Student: The target is a polyhydroxyalkanoic acid system family protein from Bdellovibrionota.

Target sequence: MATYKRSIPIPGKTSAEIYDRISKAISKFQENDSGKFGKFDITTDAASKSVKLESSHVTADLQCMDGEVQLAGKLSFLASAFKSKIDSGINDWVAKAFQS

Starting minibinder: DEEELEELIEALIEALALAAILAPFYQALMTLIAERYFDRRGGGDEEVRREKRRFLENLERRQREFLEEILREIERLRRRLA

Here is the predicted structure of the unmutated complex.
């Protein structure tokens, strides 16, 4: 089992504001796209401001905090071979969004 | 060994699916960052508001392109299982 961790700073926003935006994104994703990518169990907890995603080979937790989001993921050994591709793709997408 | 290959393919599909599921979360977070950035530059200035709209539209377009690319890869892998 391999782990994946990332912290995303969101200056000037409270954990409640961040969680609210993320929960809306979850609802929209569940309405529009969730079946296309297979079955993931998505559990939200408004009290702790967290989201958990679970499947057979992958889990991920998002924890909303004042001014940041912490993402922690666990990948099965087979899935971990693609950890760098996942991380690189997300980093590239984030970087390109701020260049324009 | 076909059973090991099939488990590998299923694990790859789930890893790609995670990347796709995380994209709307990252878009929501990038939107929050952009709101603060553009508001600090002058949220009442019409040119700044136009820049904000263009940025958010570009971010949404890139997310759709990323999701479509991931879906194509997942479908390619699913055909290996069928």
């Amino acid at each position: 089992m391999a782990t994946y961790k990332r912290s995303i700073p969101i200056p000037g926003k409270t954990s409640a504001e961040i969680y609210d935006r993320i929960s809306k994104a979850i609802s929209k994703f569940q309405e529009n796209d969730s079946g296309k990518f297979g079955k993931f169990d998505i559990t939200t907890d408004a009290a702790s401001k967290s989201v958990k995603l679970e499947s057979s080979h992958v889990t991920a937790d998002l924890q909303c905090m004042d001014g940041e989001v912490q993402l922690a993921g666990k990948l099965s050994f087979l899935a971990s071979a693609f950890k760098s591709k996942i991380d690189s793709g997300i980093n590239d997408w984030v970087a390109k969004a701020f260049q324009s | 060994d076909e059973e090991e290959l099939e488990e590998l393919i299923e694990a790859l599909i789930e890893a790609l699916a995670l990347a796709a599921i995380l994209a709307p979360f990252y878009q929501a977070l990038m939107t929050l960052i952009a709101e603060r950035y553009f508001d600090r530059r002058g949220g009442g200035d019409e040119e700044v508001r136009r820049e904000k709209r263009r940025f958010l539209e570009n971010l949404e377009r890139r997310q759709r392109e990323f999701l479509e690319e991931i879906l194509r890869e997942i479908e390619r892998l699913r055909r290996r299982l069928a």

All structures and binding effects here are predicted, not measured.

What is the verdict on giving the binder arginine in place of Ala15, tyrosine in place of Phe25, threonine in place of Ala28 and glutamine in place of Glu35?

Tutor: Predicted to be very detrimental, with no reliable pose. Ala15 and Phe25 face hydrophobic target surfaces, Ala28 touches target Arg21, and Glu35 forms salt bridges with target Lys13 and Arg21. Burying polar groups or losing those bridges could hurt, but no edit is isolated. The starting design remains the template.

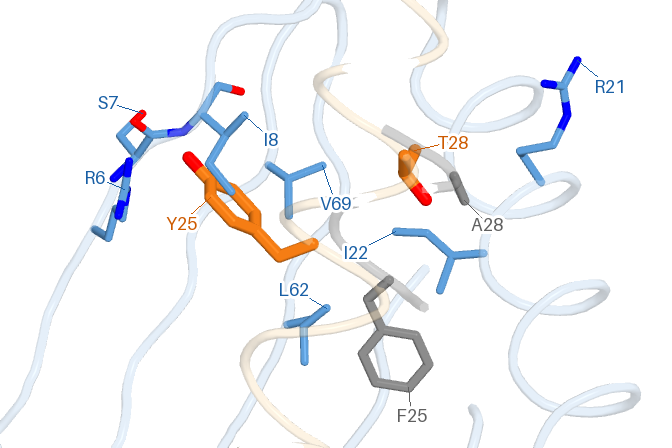
Tyrosine in place of Phe25 and threonine in place of Ala28, overlaid on the template's pose near target Arg21, Ile22 and Leu62, with old side chains gray, new ones orange and target residues blue. Throughout, dashed lines are the polar contacts of just the one model drawn; some don't hold up in repeat predictions, and the text doesn't count them.

Student: Could asparagine in place of Ala11, with arginine in place of Ala23, weaken the interaction?

Tutor: Yes, it likely does, and the pose becomes uncertain. Ala11 nestles against target His57, Leu78 and Ala79, and Ala23 against target Trp93. Larger polar groups may not fit.

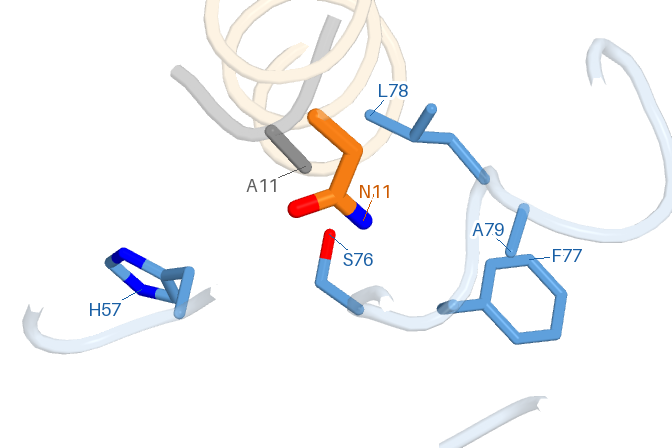
Asparagine in place of Ala11, near target His57, Leu78 and Ala79.

Student: How does glutamate in place of Arg36 alter the interaction?

Tutor: It is predicted to change little. Arg36 hydrogen-bonds to the backbone of target Pro11, whereas glutamate only grazes that loop, so the bond seems dispensable. The template keeps arginine.

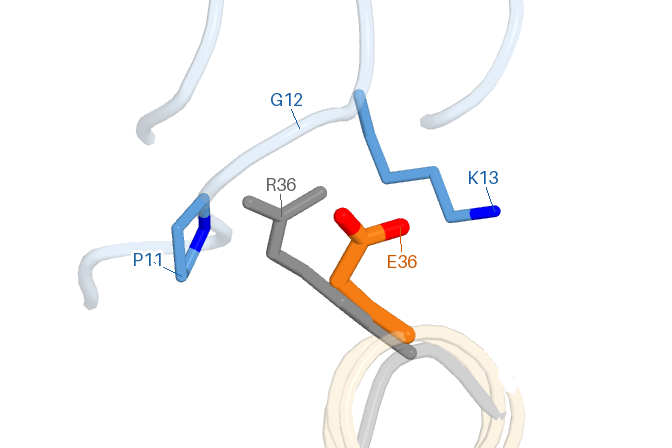
Glutamate in place of Arg36, beside target Pro11, Gly12 and Lys13.

Student: Your verdict on phenylalanine in place of Leu8, arginine in place of Glu14, methionine in place of Leu18 and phenylalanine in place of Tyr26?

Tutor: Detrimental in the prediction, leaving no trustworthy pose. Glu14 hydrogen-bonds to the target's Ser55–His57 loop, which arginine probably cannot mimic. But Leu8, Leu18 and Tyr26 also meet the target, at Leu78, Val58 and around Trp93 respectively, so the cause is unresolved.

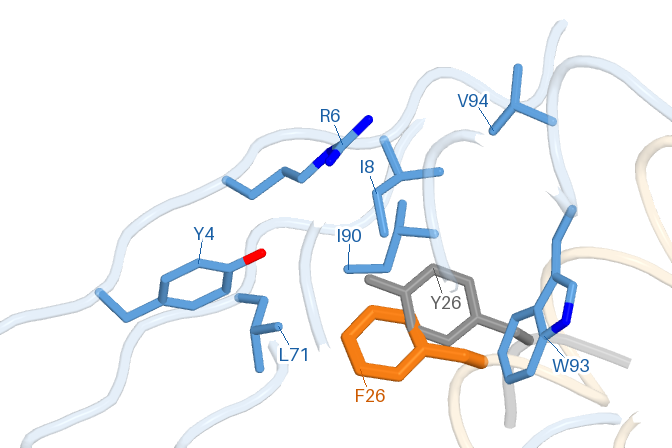
Phenylalanine in place of Tyr26, among target Ile8, Ile90, Trp93 and Val94.

Student: Might binding weaken with phenylalanine in place of Leu18, serine in place of Thr31, glutamate in place of Arg62 and histidine in place of Gln63?

Tutor: Unlikely; it should stay similar. Phe18 reaches beyond target Val58 to Tyr4, Ala60 and Ile86, and Ser31 hydrogen-bonds to target Arg21. Glu62 removes a like-charge pairing with target Lys96, while His63 retains the contact with target Trp93. The added contacts bring no clear gain, so the template stands.

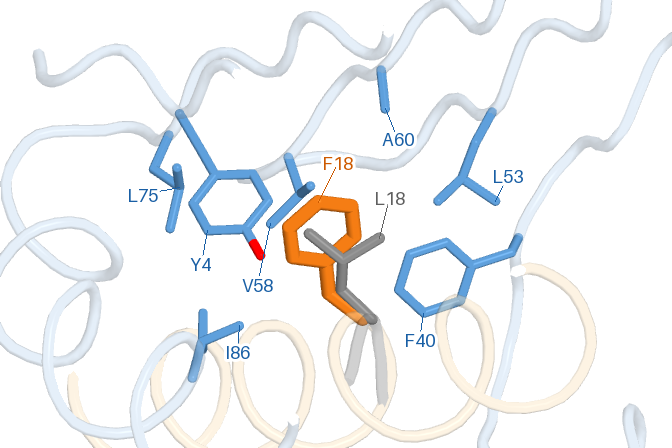
Phenylalanine in place of Leu18, near target Tyr4, Val58, Ala60 and Ile86.

Student: What does glutamine in place of Phe25 do to the interaction?

Tutor: It is predicted to diminish it, and the pose is unresolved. Phe25 rests among target Ile26, Leu53 and Leu62, where an amide would presumably shed water without finding hydrogen-bond partners.

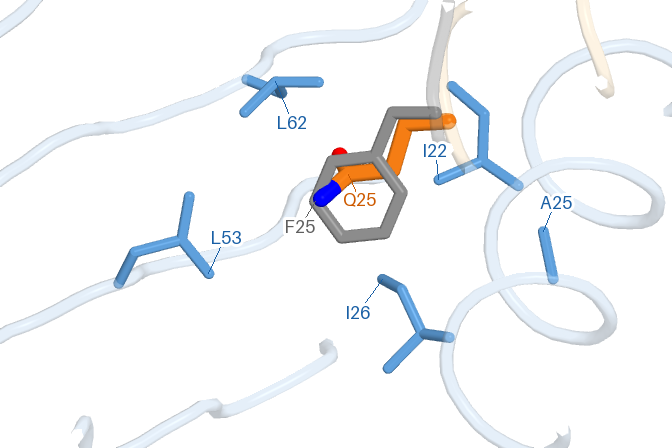
Glutamine in place of Phe25, near target Ile26, Leu53 and Leu62.

Student: And the verdict on aspartate in place of Glu14?

Tutor: Neutral, as modelled. The shorter acid loses its bonds to target Ser56 but keeps those to Ser55 and the His57 backbone, which apparently suffice. Glu14 stays.

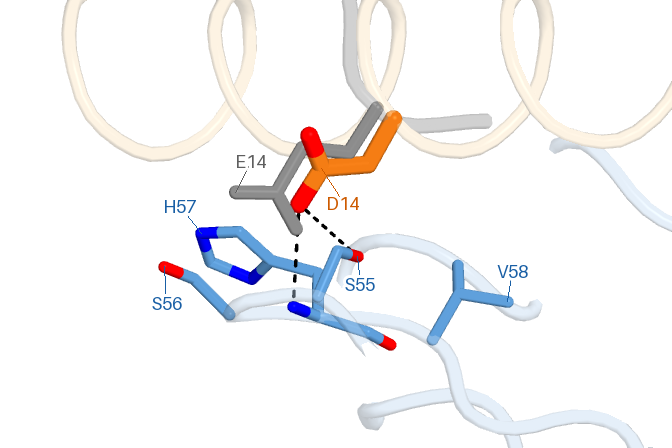
Aspartate in place of Glu14, beside target Ser55, Ser56 and His57.

Student: Could alanine in place of Leu12 weaken binding?

Tutor: Unlikely; it should strengthen it. Both residues touch target Phe82, so the contacts don't explain the gain. Alanine may ease crowding or favor the helix. This variant becomes the template.

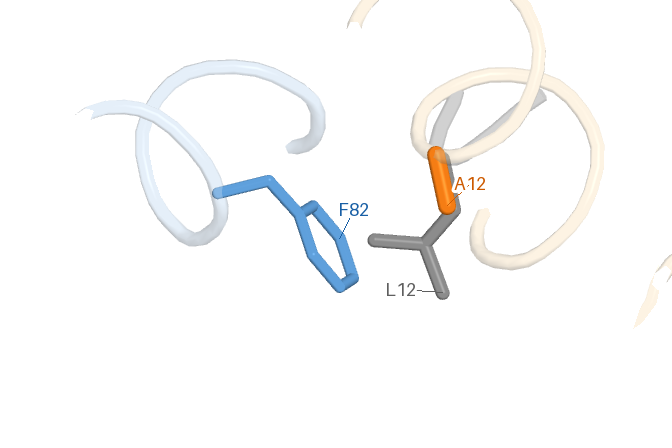
Alanine in place of Leu12, next to target Phe82.

Student: How does tyrosine in place of Leu8 affect the interaction?

Tutor: It is expected to leave it much the same. Leu8 now lies against target Phe82, and so does tyrosine, with no evident advantage from its ring. Leucine is retained.

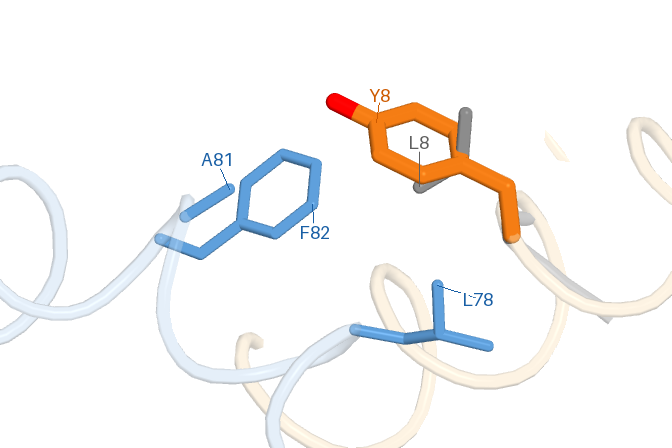
Tyrosine in place of Leu8, near target Leu78, Ala81 and Phe82.

Student: What's the verdict on lysine in place of Ala15?

Tutor: Strongly detrimental by prediction, with no credible pose. Ala15 sits against target Ile86, and a long, charged side chain probably cannot fit that hydrophobic recess. Arginine may have met the same problem earlier.

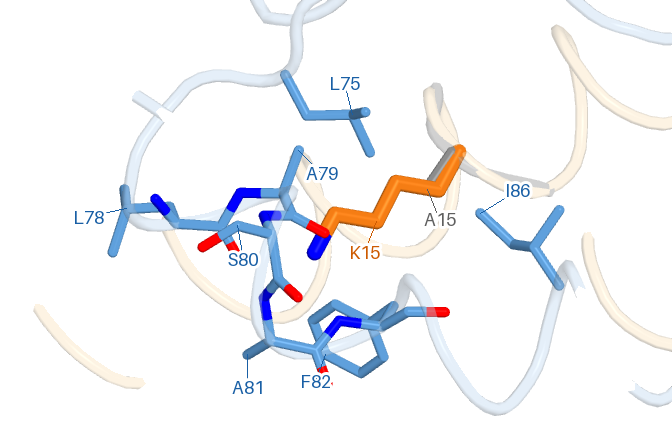
Lysine in place of Ala15, overlaid on the template's pose near target Ala79, Phe82 and Ile86.

Student: Would tyrosine in place of Phe25, with isoleucine in place of Leu59, weaken the interaction?

Tutor: Yes, it likely would. Tyr25 keeps phenylalanine's contacts with target Ile22, Ile26 and Leu62 and adds Leu53, but its hydroxyl may be poorly satisfied there. Position 59 only brushes target Ala97 either way, with isoleucine also skimming Trp93. The binder's Tyr26 and Ile33 lose contacts too, and neither edit can be blamed alone.

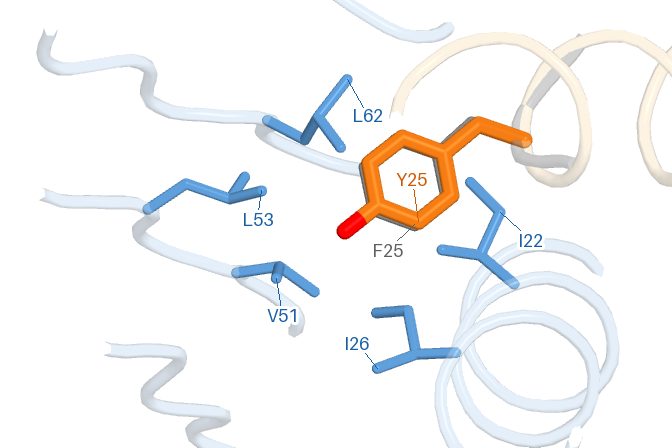
Tyrosine in place of Phe25, among target Ile22, Ile26, Leu53 and Leu62.

Student: How do alanine in place of Leu22 and glycine in place of Ala28 alter the interaction?

Tutor: It is predicted to be greatly diminished, with no dependable pose. Leu22 touches target Leu71 and Ile90, so trimming it could leave a cavity. Glycine removes the methyl facing target Arg21 and may also loosen the helix.

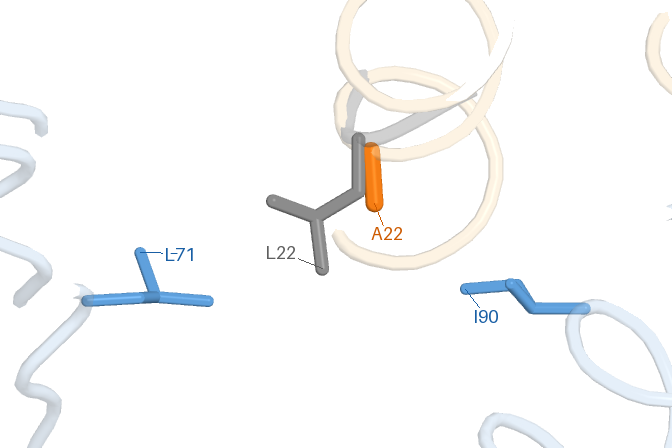
Alanine in place of Leu22, near target Leu71 and Ile90.

Student: Your verdict on methionine in place of Ala17 and asparagine in place of Leu18?

Tutor: Computed to be detrimental, and the placement is uncertain. Methionine may crowd target Phe37 and Phe40, which Ala17 touches, while asparagine puts a polar group where leucine meets target Val58. Either could be responsible.

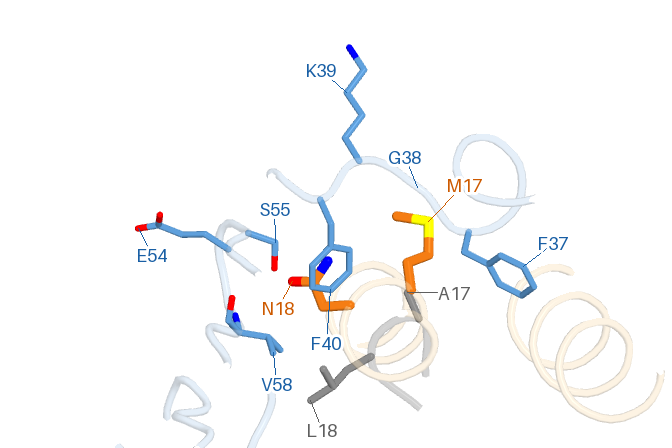
Methionine in place of Ala17 and asparagine in place of Leu18, overlaid on the template's pose near target Phe37, Phe40 and Val58.

Student: Could alanine in place of Ile33, with asparagine in place of Leu67, weaken binding?

Tutor: Unlikely; it should stay about level. Position 33 mostly withdraws from target Ile10, and position 67 only grazes target Phe37 before and after. Both seem peripheral, though a regained bond from binder Arg36 to target Pro11 may compensate. The template is unchanged.

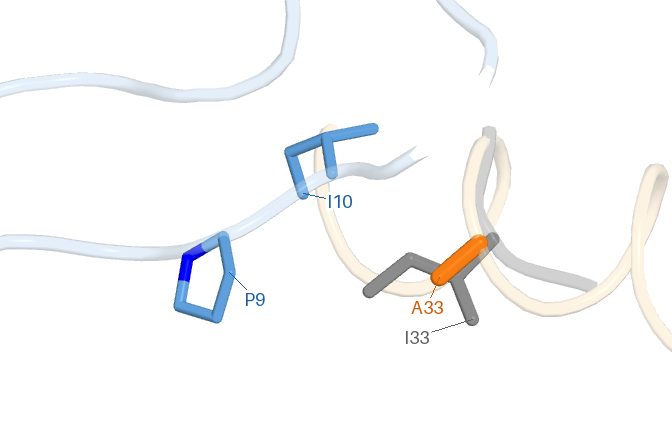
Alanine in place of Ile33, beside target Pro9 and Ile10.

Student: What do isoleucine in place of Phe25 and asparagine in place of Arg62 do to the interaction?

Tutor: They are predicted to enhance it greatly. Ile25 meets the same target residues, Ile22, Ile26 and Leu62, and its compact, nonpolar shape may fit better. Asn62 hydrogen-bonds to the backbone of target Trp93 and removes a positive charge near target Lys96, although the earlier variant with Glu62 also removed it without a net gain. The pair shares the credit and enters the template.

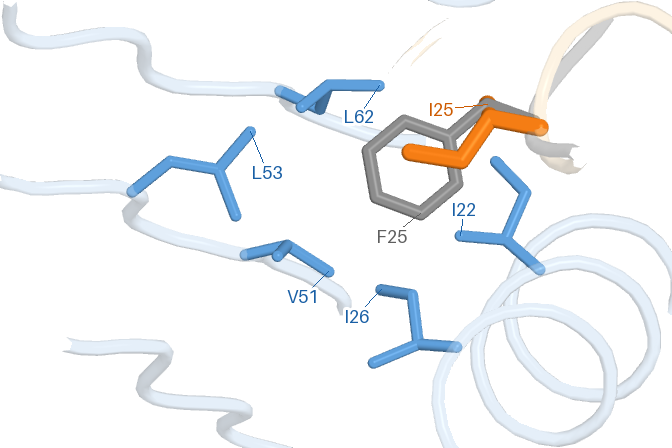
Isoleucine in place of Phe25, among target Ile22, Ile26 and Leu62.

Student: What is the verdict on glutamate in place of Ala12, valine in place of Ala15, threonine in place of Ala17 and alanine in place of Gly43?

Tutor: Beneficial, as predicted. Val15 extends from target Phe82 to Ala79 and Ile86, plausibly filling the recess without adding charge. Thr17 keeps target Phe37 and Phe40 and adds a hydrogen bond to the Gly38 backbone. Glu12 still touches target Phe82, while loop position 43 has no steady contact either way. Individual contributions are unknown, and all four edits are kept.

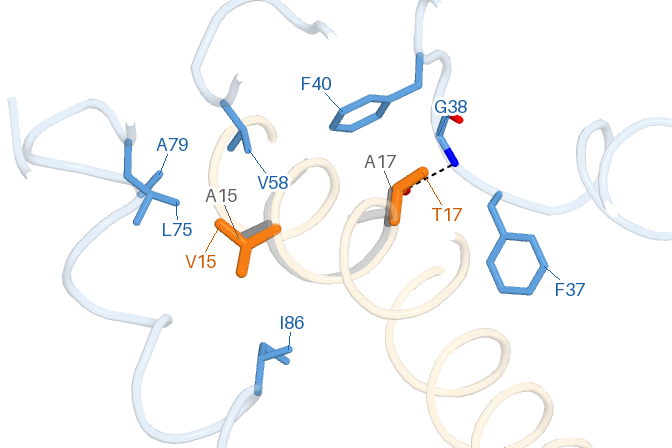
Valine in place of Ala15 and threonine in place of Ala17, near target Phe37, Gly38, Phe40, Ala79 and Ile86.

Student: Which design comes out best overall?

Tutor: That last variant, predicted to bind far better than the start, with a confidently modelled interface. It carries Glu12, Val15, Thr17, Ile25, Asn62 and Ala43.

Final sequence: DEEELEELIEAEIEVLTLAAILAPIYQALMTLIAERYFDRRGAGDEEVRREKRRFLENLERNQREFLEEILREIERLRRRLA

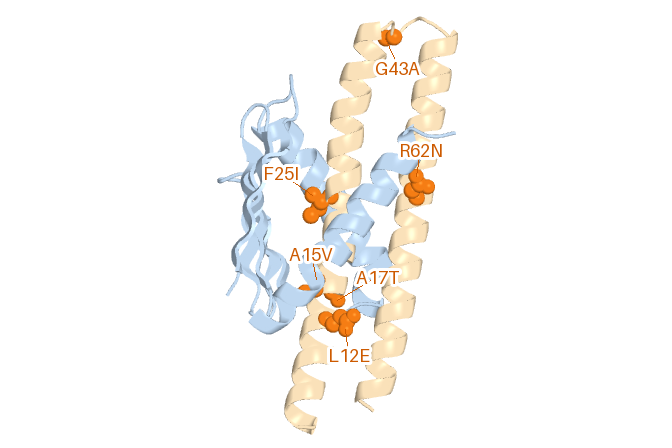
The final complex, with the target pale blue, the binder pale orange and side chains that differ from the start as orange spheres.

Student: So what does this target want from a binder?

Tutor: The predictions favor a first helix with a closely fitted hydrophobic face. Binder position 25 wants a nonpolar side chain against target Ile22, Ile26 and Leu62, and position 15 a small nonpolar one near target Phe82 and Ile86. Leu18, Ile21, Tyr26 and Leu29 extend that face, while the second helix covers target Trp93 and Phe37.

Polar groups suit places where they find partners: an acid at binder position 14 for the target's Ser55–His57 loop, and, on evidence from combined edits, Thr17 and Asn62 for the target's backbone. Binder positions 8, 33, 36 and 67 appear tolerant.

The predictions argue most directly against lysine at binder position 15 and glutamine at 25. More tentatively, they disfavor tyrosine at 25, larger polar residues at 11 or 23, methionine at 17 with asparagine at 18, and shrinking Leu22 and Ala28 together.